The target is a site-specific, adenine-specific DNA methyltransferase from an unclassified Cenarchaeum, and the sequence used may be a single domain of it. The binder was a 76-residue minibinder with three helices.

Target sequence: MVWNLTAIINRYDWRRRSTDILRSLYGHFIPGKHRRSFGEYYTPDWLAEHICYKIISERYIKTQLNRFRNGEAVSGVLDPFCGSGTFLVHAIGRISNSKALSEARLSERQRVDFISSMIYGMDIHPVAVEMARANVRRLLPSADQINVYQGDSLLISRSDSSVLSVGGENMFLESPGGRKLIIPKSFLKTNDNIRAFVESAKDGAKFPPGLDTGLNMDESDTVKQAHYIMTDIIKEEQNGIWYWYIVNQAAPILLKEKKVGRIVSNPPWVALQEIQVATRKAEITSMAKSMGLYVGRVVAGKLDVAMLAMARSTGLYLDGNRTGWVLPQGAMTGAGNWEKLTKLYEGRMTEMWDLGRLV

Starting binder: SSSSADFSNDTMNLLGKMFRRVAEILEKHNPESDPDEILEEMRKAFRKEAKKFNVPKELFEEIEKEALEIIKKHLQ

A model of the two together, with the target as the first chain:
Amino acid sequence: MVWNLTAIINRYDWRRRSTDILRSLYGHFIPGKHRRSFGEYYTPDWLAEHICYKIISERYIKTQLNRFRNGEAVSGVLDPFCGSGTFLVHAIGRISNSKALSEARLSERQRVDFISSMIYGMDIHPVAVEMARANVRRLLPSADQINVYQGDSLLISRSDSSVLSVGGENMFLESPGGRKLIIPKSFLKTNDNIRAFVESAKDGAKFPPGLDTGLNMDESDTVKQAHYIMTDIIKEEQNGIWYWYIVNQAAPILLKEKKVGRIVSNPPWVALQEIQVATRKAEITSMAKSMGLYVGRVVAGKLDVAMLAMARSTGLYLDGNRTGWVLPQGAMTGAGNWEKLTKLYEGRMTEMWDLGRLV
Amino acid sequence: SSSSADFSNDTMNLLGKMFRRVAEILEKHNPESDPDEILEEMRKAFRKEAKKFNVPKELFEEIEKEALEIIKKHLQ
């Protein structure tokens, strides 16, 4: 008994050290204007904790737990711009410390499975994603799946995202080398499927018997052909990249189809006029116009991407009634932007804090 | 990306893979592992990942050196 406790403590300390290593690497390599004041944590822990408490209500947790117990899919909580995972960590804490979980008498396995099924994160920056995954793993060390992915939460339908299309029952992917893969959506439901798919292809083995369980004949033929193409692509070299490549390309599309019940986030803070890539700026401008957030050339140039991120993510991913956001004070300047935001979310915005100056 | 990032997309993707490899390697080890073995395993993994991306050799070598120095400090 005593040596079991010593082993548990040592394992926790090692995971903390691993997280600290990744945090130090993140802070070193990810540029920012004020690395200490803004870089590692865009959101103070007390603020993220407060937002998670307000948005992830006790009633919501209880409802999702009942679905979980009935073998139904939970809706969960998404941070579509998760950065290093501050909101994900506080969402886990909120759910873990809830009255619903304290009364549920779940096994540790069931508790980890429930919480891991509730938590979703996305970020476009691959380093931030790895930090967020490490932070979630530290709190959920035995989780089979960590739903934190690299992806562009705003522009998931763009052809330059390496996803050619999502049509019907299939996802169409293009590798960095220009090769095309067709993968049934039903196959992408769990990361274990994708892992087995990639690992067997790395070894040059045939498609694993039973991996197509639950697929119809057309789906089975499709995934077997994709596996063949994968083996041809990755023989002799590039190990490990393809699992994460496939998972990251699929995640924003599958989340758009799945939906979540809650969103909490601190989206990117950049004015539209400061976007350097002309094609990206044009697409974001077109999106702003279609959402009624474009009020004129001069005013639109000052439009903060954070406001677009809030509106777009809510439209794409939310099937629920609460979201919590950290927005720059500049997003609220200019009466046209504020007025249009209010109209877009008429009667649904219940609380706003001025966070433009924190001491 | 449109952010104030100093690195190209290829460099950012390489960094992400390097961080993934750091996480994977550390998970296989424990506090009693030899730090020099961990660092060599990371060096080999970083160089393997670097072959997959269009990143200037000099830039990669600088990134690798800085990453390994940071990791080494935490392993001591």

The site centred on a largely helical stretch of the target from N10 to H34, together with P126, V127 and E130 on another helix. All structures and outcomes were computed rather than measured, with each replacement judged from the predicted interface. Each mutant was built on and compared with the best design so far, called the reference. Numbered positions refer to the binder.

## Mutant 1

Replacing N with D at position 54 gave about the same predicted affinity. Neither side chain made steady contact with the target from this loop, so the added negative charge probably had little to act on. The starting design remained the reference.

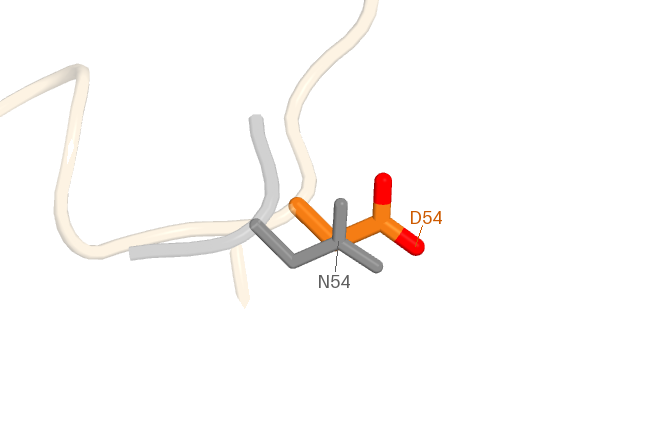
N to D at position 54, with the old side chain gray and the new one orange; target residues, blue in close-ups, are too distant to appear here. Each close-up shows one of several predicted models, with close polar atoms joined by dashes; the discussion ignores those that don't recur across predictions.

## Mutant 2

Once F to S at position 19 was introduced, the predicted interaction weakened. From helix 1, the phenylalanine had rested against target L25, Y26, F29 and V127. The serine mutant could not be placed reliably on the target, plausibly because a small polar side chain cannot cover such a hydrophobic patch. Phenylalanine stayed.

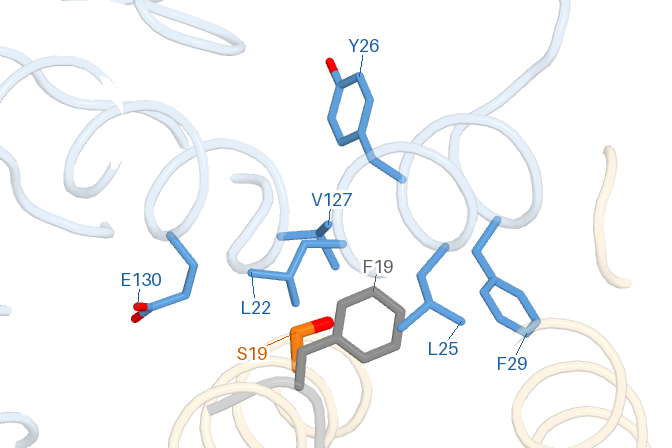
F to S at position 19, with target L22, L25, Y26, F29, V127 and E130.

## Mutant 3

With P to L at position 31, the modelled grip was about as tight as before. The loop proline had touched target W14, and leucine reached target N10 and D13 as well. The binder shifted, bringing its F7 against target P31 but separating its M12 from target I30 and breaking the salt bridge between its R20 and target E130. Gains and losses may have cancelled, and the reference was unchanged.

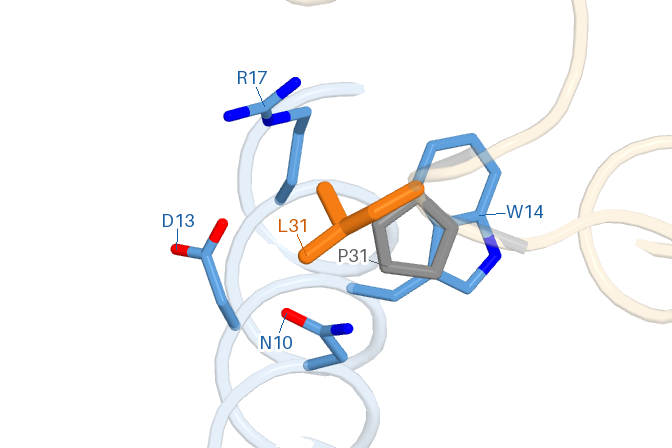
P to L at position 31, with the old binder laid onto the new pose beside target N10, D13, W14 and R17.

## Mutant 4

When S to V at position 2 was applied, binding was predicted to strengthen. Serine, in the N-terminal loop, had only grazed target Q276, whereas the nonpolar valine lay against target F29. Binder S4 gained hydrogen bonds to the backbone of that residue, while binder F19 lost contact with it. Better seating of the loop may explain the gain. This mutant became the reference.

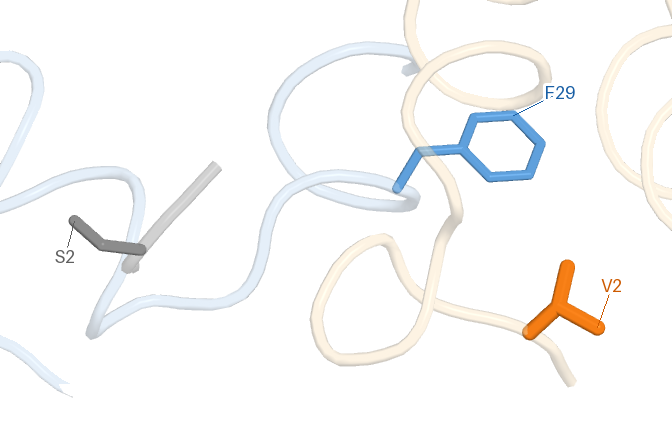
S to V at position 2, with the old binder laid onto the new pose beside target F29.

## Mutant 5

The mutant with R to L at position 20 bound worse in the prediction. Arginine had reached from helix 1 to target E130, though it also lay near the positive target residues R133 and R195. Leucine merely brushed target A134. Losing a long, positive partner for the glutamate probably outweighed new contacts from binder F19 and A23 to target F29 and L22, respectively. Arginine was retained.

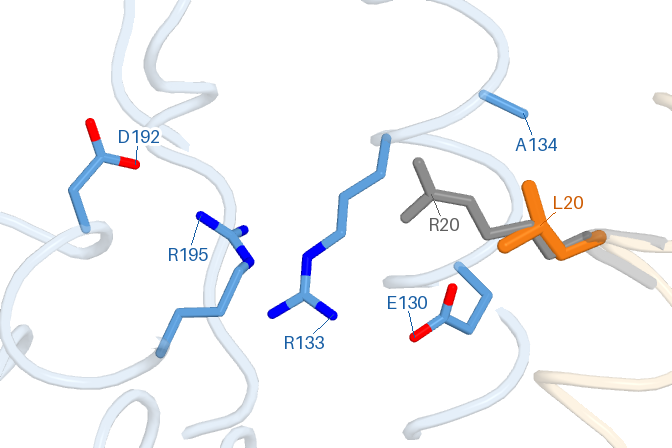
R to L at position 20, with target E130, R133, A134, D192 and R195.

## Mutant 6

Predicted affinity for V to P at position 2 stayed about the same. Proline made only glancing contact with target F29, and binder E66 also came away from that ring. This suggested that valine's close packing was not essential to the earlier gain. The reference kept valine.

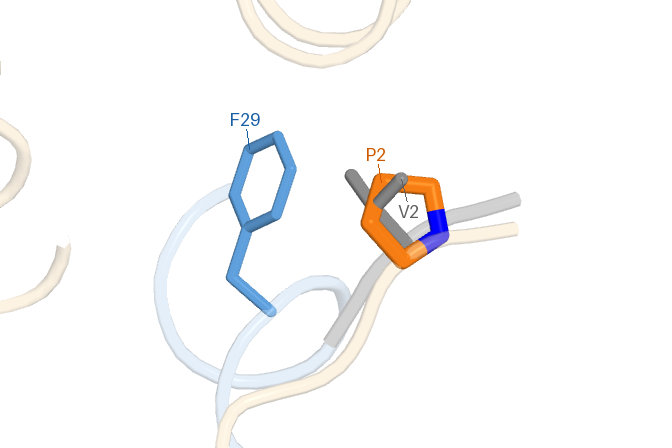
V to P at position 2, with target F29.

## Mutant 7

Replacing M with L at position 12 brought a loss of predicted affinity. Methionine, on helix 1, had fitted against target I30, P126 and V127, while leucine only skimmed target H125, P126 and V127. Binder F19 regained target F29, but binder E66 lost its packing against target H28. Leucine is also hydrophobic, so its shorter, branched shape was the likelier problem. It was not carried forward.

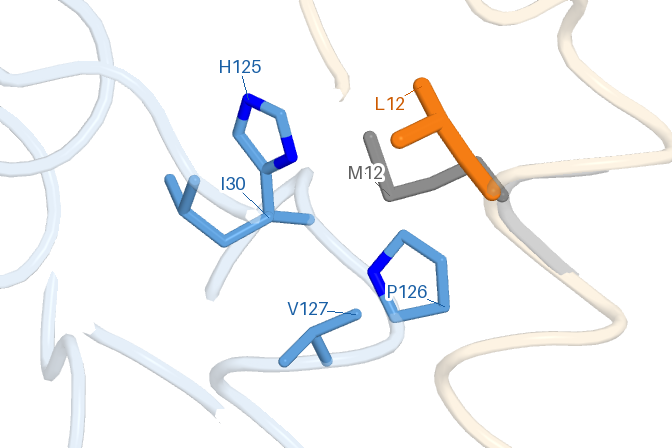
M to L at position 12, with target I30, H125, P126 and V127.

## Mutant 8

Once F to W at position 19 and I to L at position 71 were introduced, the predicted interaction weakened sharply. Binder F19 had contacted target L25, Y26, V127 and E130, and binder I71 had met the same leucine from helix 3. The mutant had no dependable bound arrangement. Tryptophan may have been too bulky, but neither replacement was tested alone, and both were dropped.

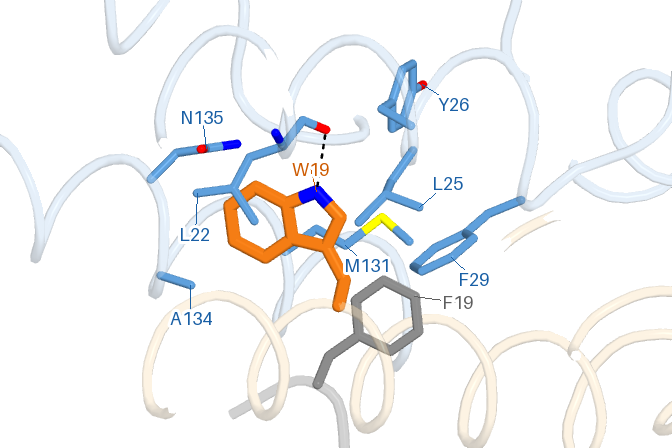
F to W at position 19, with target L22, L25, Y26, F29, M131, A134 and N135.

## Mutant 9

With N to E at position 13, the modelled grip was looser than before. Asparagine, on helix 1, had lightly touched target P126 and Q150, and glutamate kept only the faint contact with Q150. Binder F19 and A23 actually gained packing, so the contacts did not explain the loss. The reference stood.

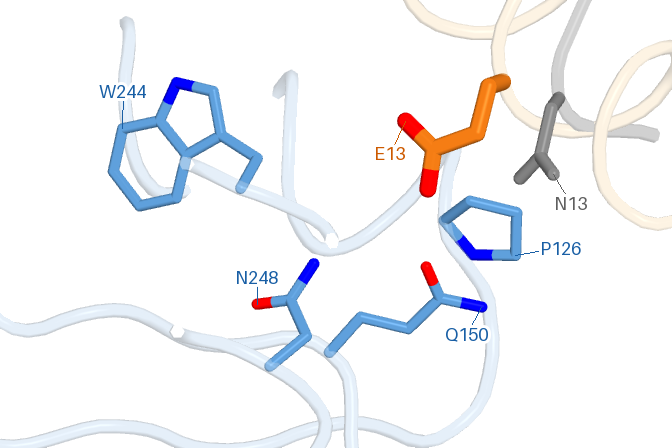
N to E at position 13, with target P126, Q150, W244 and N248.

## Mutant 10

When L to P at position 15 and E to L at position 66 were applied, binding was predicted to weaken greatly. Binder L15 had sat against target F29 and V127. Binder E66, on helix 3, had touched target F29 and hydrogen-bonded to target H28. The mutant's placement was too uncertain to assign contacts. Proline could have disrupted helix 1, and a leucine side chain cannot hydrogen-bond, but these effects were not separated. Neither replacement was kept.

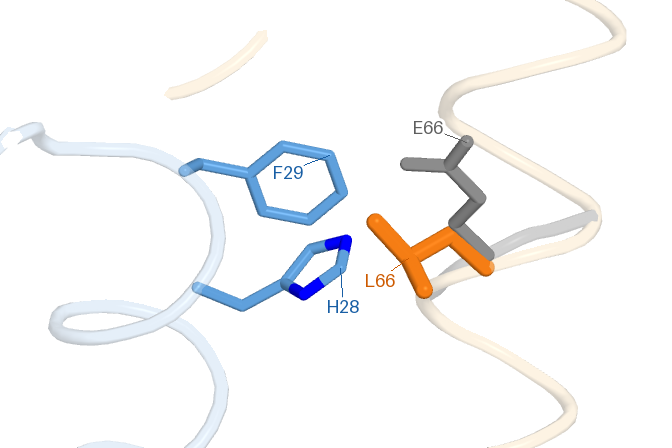
E to L at position 66, with the mutant laid onto the earlier design's pose beside target H28 and F29.

## Mutant 11

The mutant with A to G at position 23 was predicted to bind worse. Alanine had scarcely reached target L22, and glycine made similarly marginal contact with target L22 and A134, while binder F19 regained target F29. With so little contact to lose, the cost may have come from glycine making helix 1 more flexible. Alanine stayed.

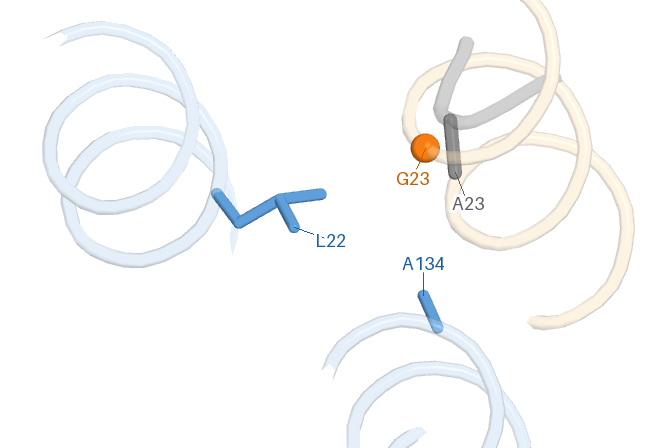
A to G at position 23, with target L22 and A134.

## Mutant 12

Predicted affinity for A to Q at position 5 held roughly level. The loop alanine had just brushed target H34, whereas glutamine lay against it and added a hydrogen bond involving the backbone. The cost of ordering a flexible side chain may have offset these contacts. The reference did not change.

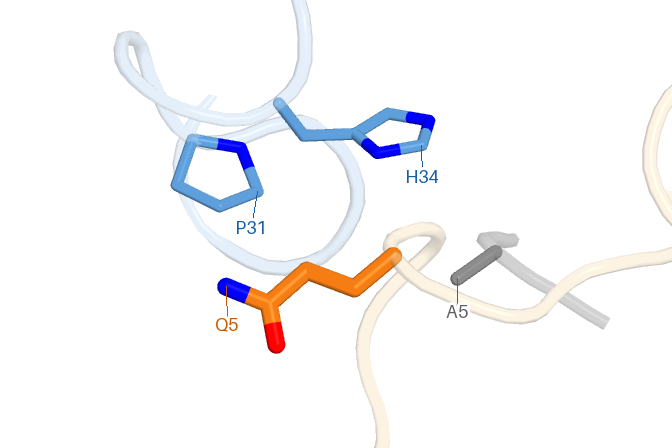
A to Q at position 5, with target P31 and H34.

## Mutant 13

Combining M to F at position 12 with G to A at position 16 gave a gain in predicted affinity. Methionine had contacted target I30, P126 and V127, while phenylalanine met target I30 and H125. One helical turn along, alanine settled against target P126 and V127, which glycine had hardly reached. Binder F19 picked up target L22, and binder S4 lost its backbone-to-backbone hydrogen bond with target F29.

The pair may have filled this largely nonpolar surface better, and alanine may have steadied helix 1, but neither could be credited alone. Both entered the reference.

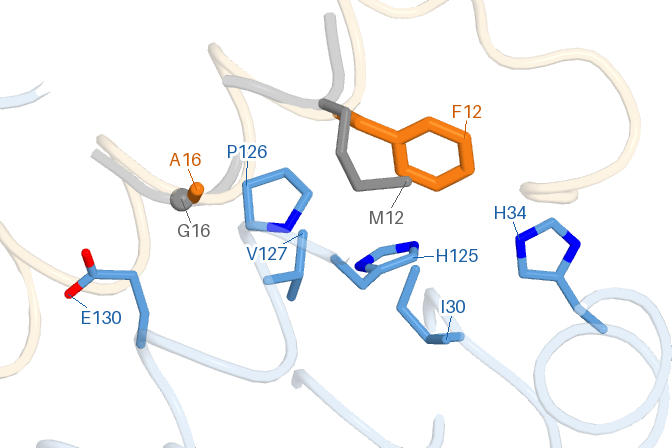
M to F at position 12 and G to A at position 16, with target I30, H34, H125, P126, V127 and E130.

## Mutant 14

Once K to A at position 17 was introduced, the predicted interaction strengthened. Neither residue made lasting contact with the target, so the effect was presumably indirect. Alanine may have stabilized helix 1, and binder R20 no longer lay near the like charge of target R133. This mutant became the reference.

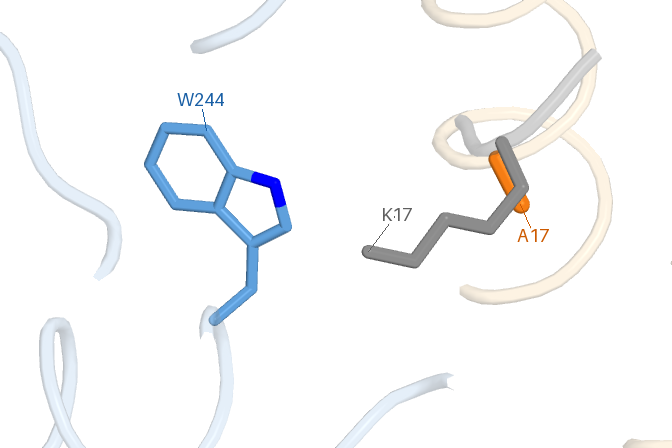
K to A at position 17, with target W244.

## Mutant 15

With F to S at position 19, now made in the updated reference, the modelled grip was far looser. Phenylalanine had spanned target L22, L25, Y26, V127 and E130, and serine retained only E130. The ring apparently supplied hydrophobic packing across both parts of the site, and it was kept.

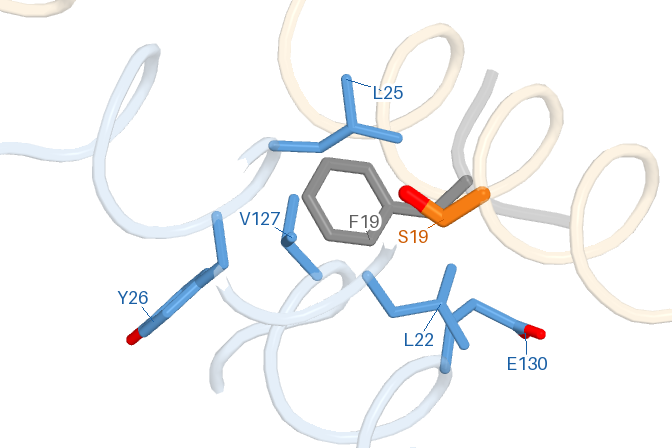
F to S at position 19, with target L22, L25, Y26, V127 and E130.

## Mutant 16

Predicted affinity for F to W at position 12 stayed about the same. In the reference, phenylalanine lay against target I30 and H34. Tryptophan kept both and added target H125 and V127, suggesting room for a larger ring but no clear benefit from it. Phenylalanine remained.

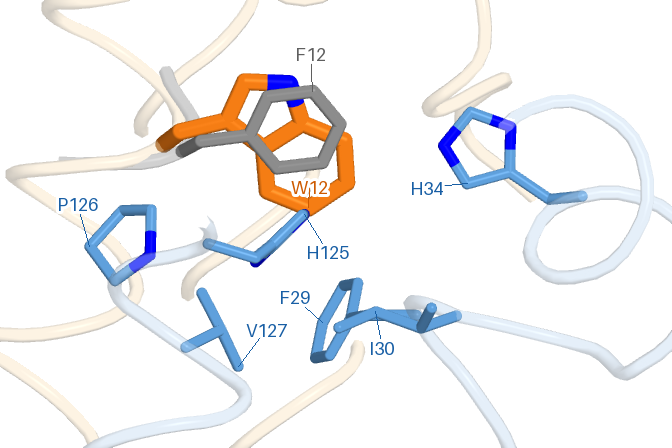
F to W at position 12, with target F29, I30, H34, H125, P126 and V127.

## The resulting design

The best design was mutant 14, which carried S to V at position 2, M to F at position 12, G to A at position 16 and K to A at position 17. Its predicted binding was far better than that of the start, and its interface was modelled with confidence.

Final binder: SVSSADFSNDTFNLLAAMFRRVAEILEKHNPESDPDEILEEMRKAFRKEAKKFNVPKELFEEIEKEALEIIKKHLQ

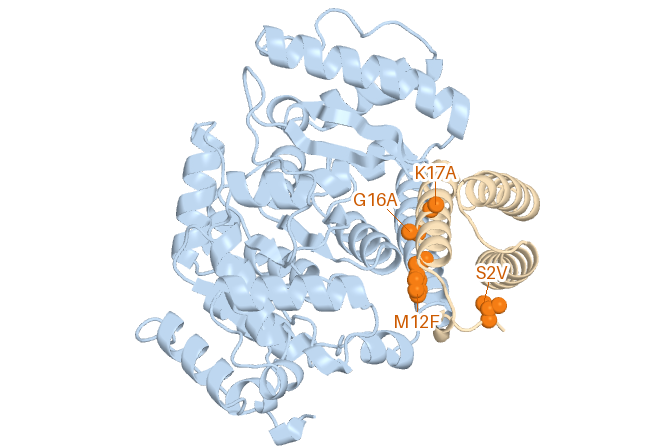
The whole final complex, with the target pale blue, the binder pale orange and side chains that differ from the start as orange spheres.

The predictions favored a hydrophobic face on helix 1, centred on phenylalanine at position 19 against target L22, L25, Y26 and V127. They also favored an aromatic residue at position 12 paired with alanine at 16, alanine at 17 and 23, and arginine at 20 opposite target E130. At position 2, valine did better than serine, and proline did about as well as valine.

The rest of the modelled interface was less thoroughly tested. Binder L26, H29, P31, I38 and L75 surrounded target W14, binder V22, I70 and I71 covered target L25, and binder L15, I63 and A67 met target F29. Alongside this mostly nonpolar packing, binder E66 and H74 hydrogen-bonded to target H28 and S24, respectively.

The predictions disfavored serine at position 19, leucine at 12 or 20, glutamate at 13 and glycine at 23. They strongly disfavored tryptophan at 19 with leucine at 71, and proline at 15 with leucine at 66, although these were tested only as pairs.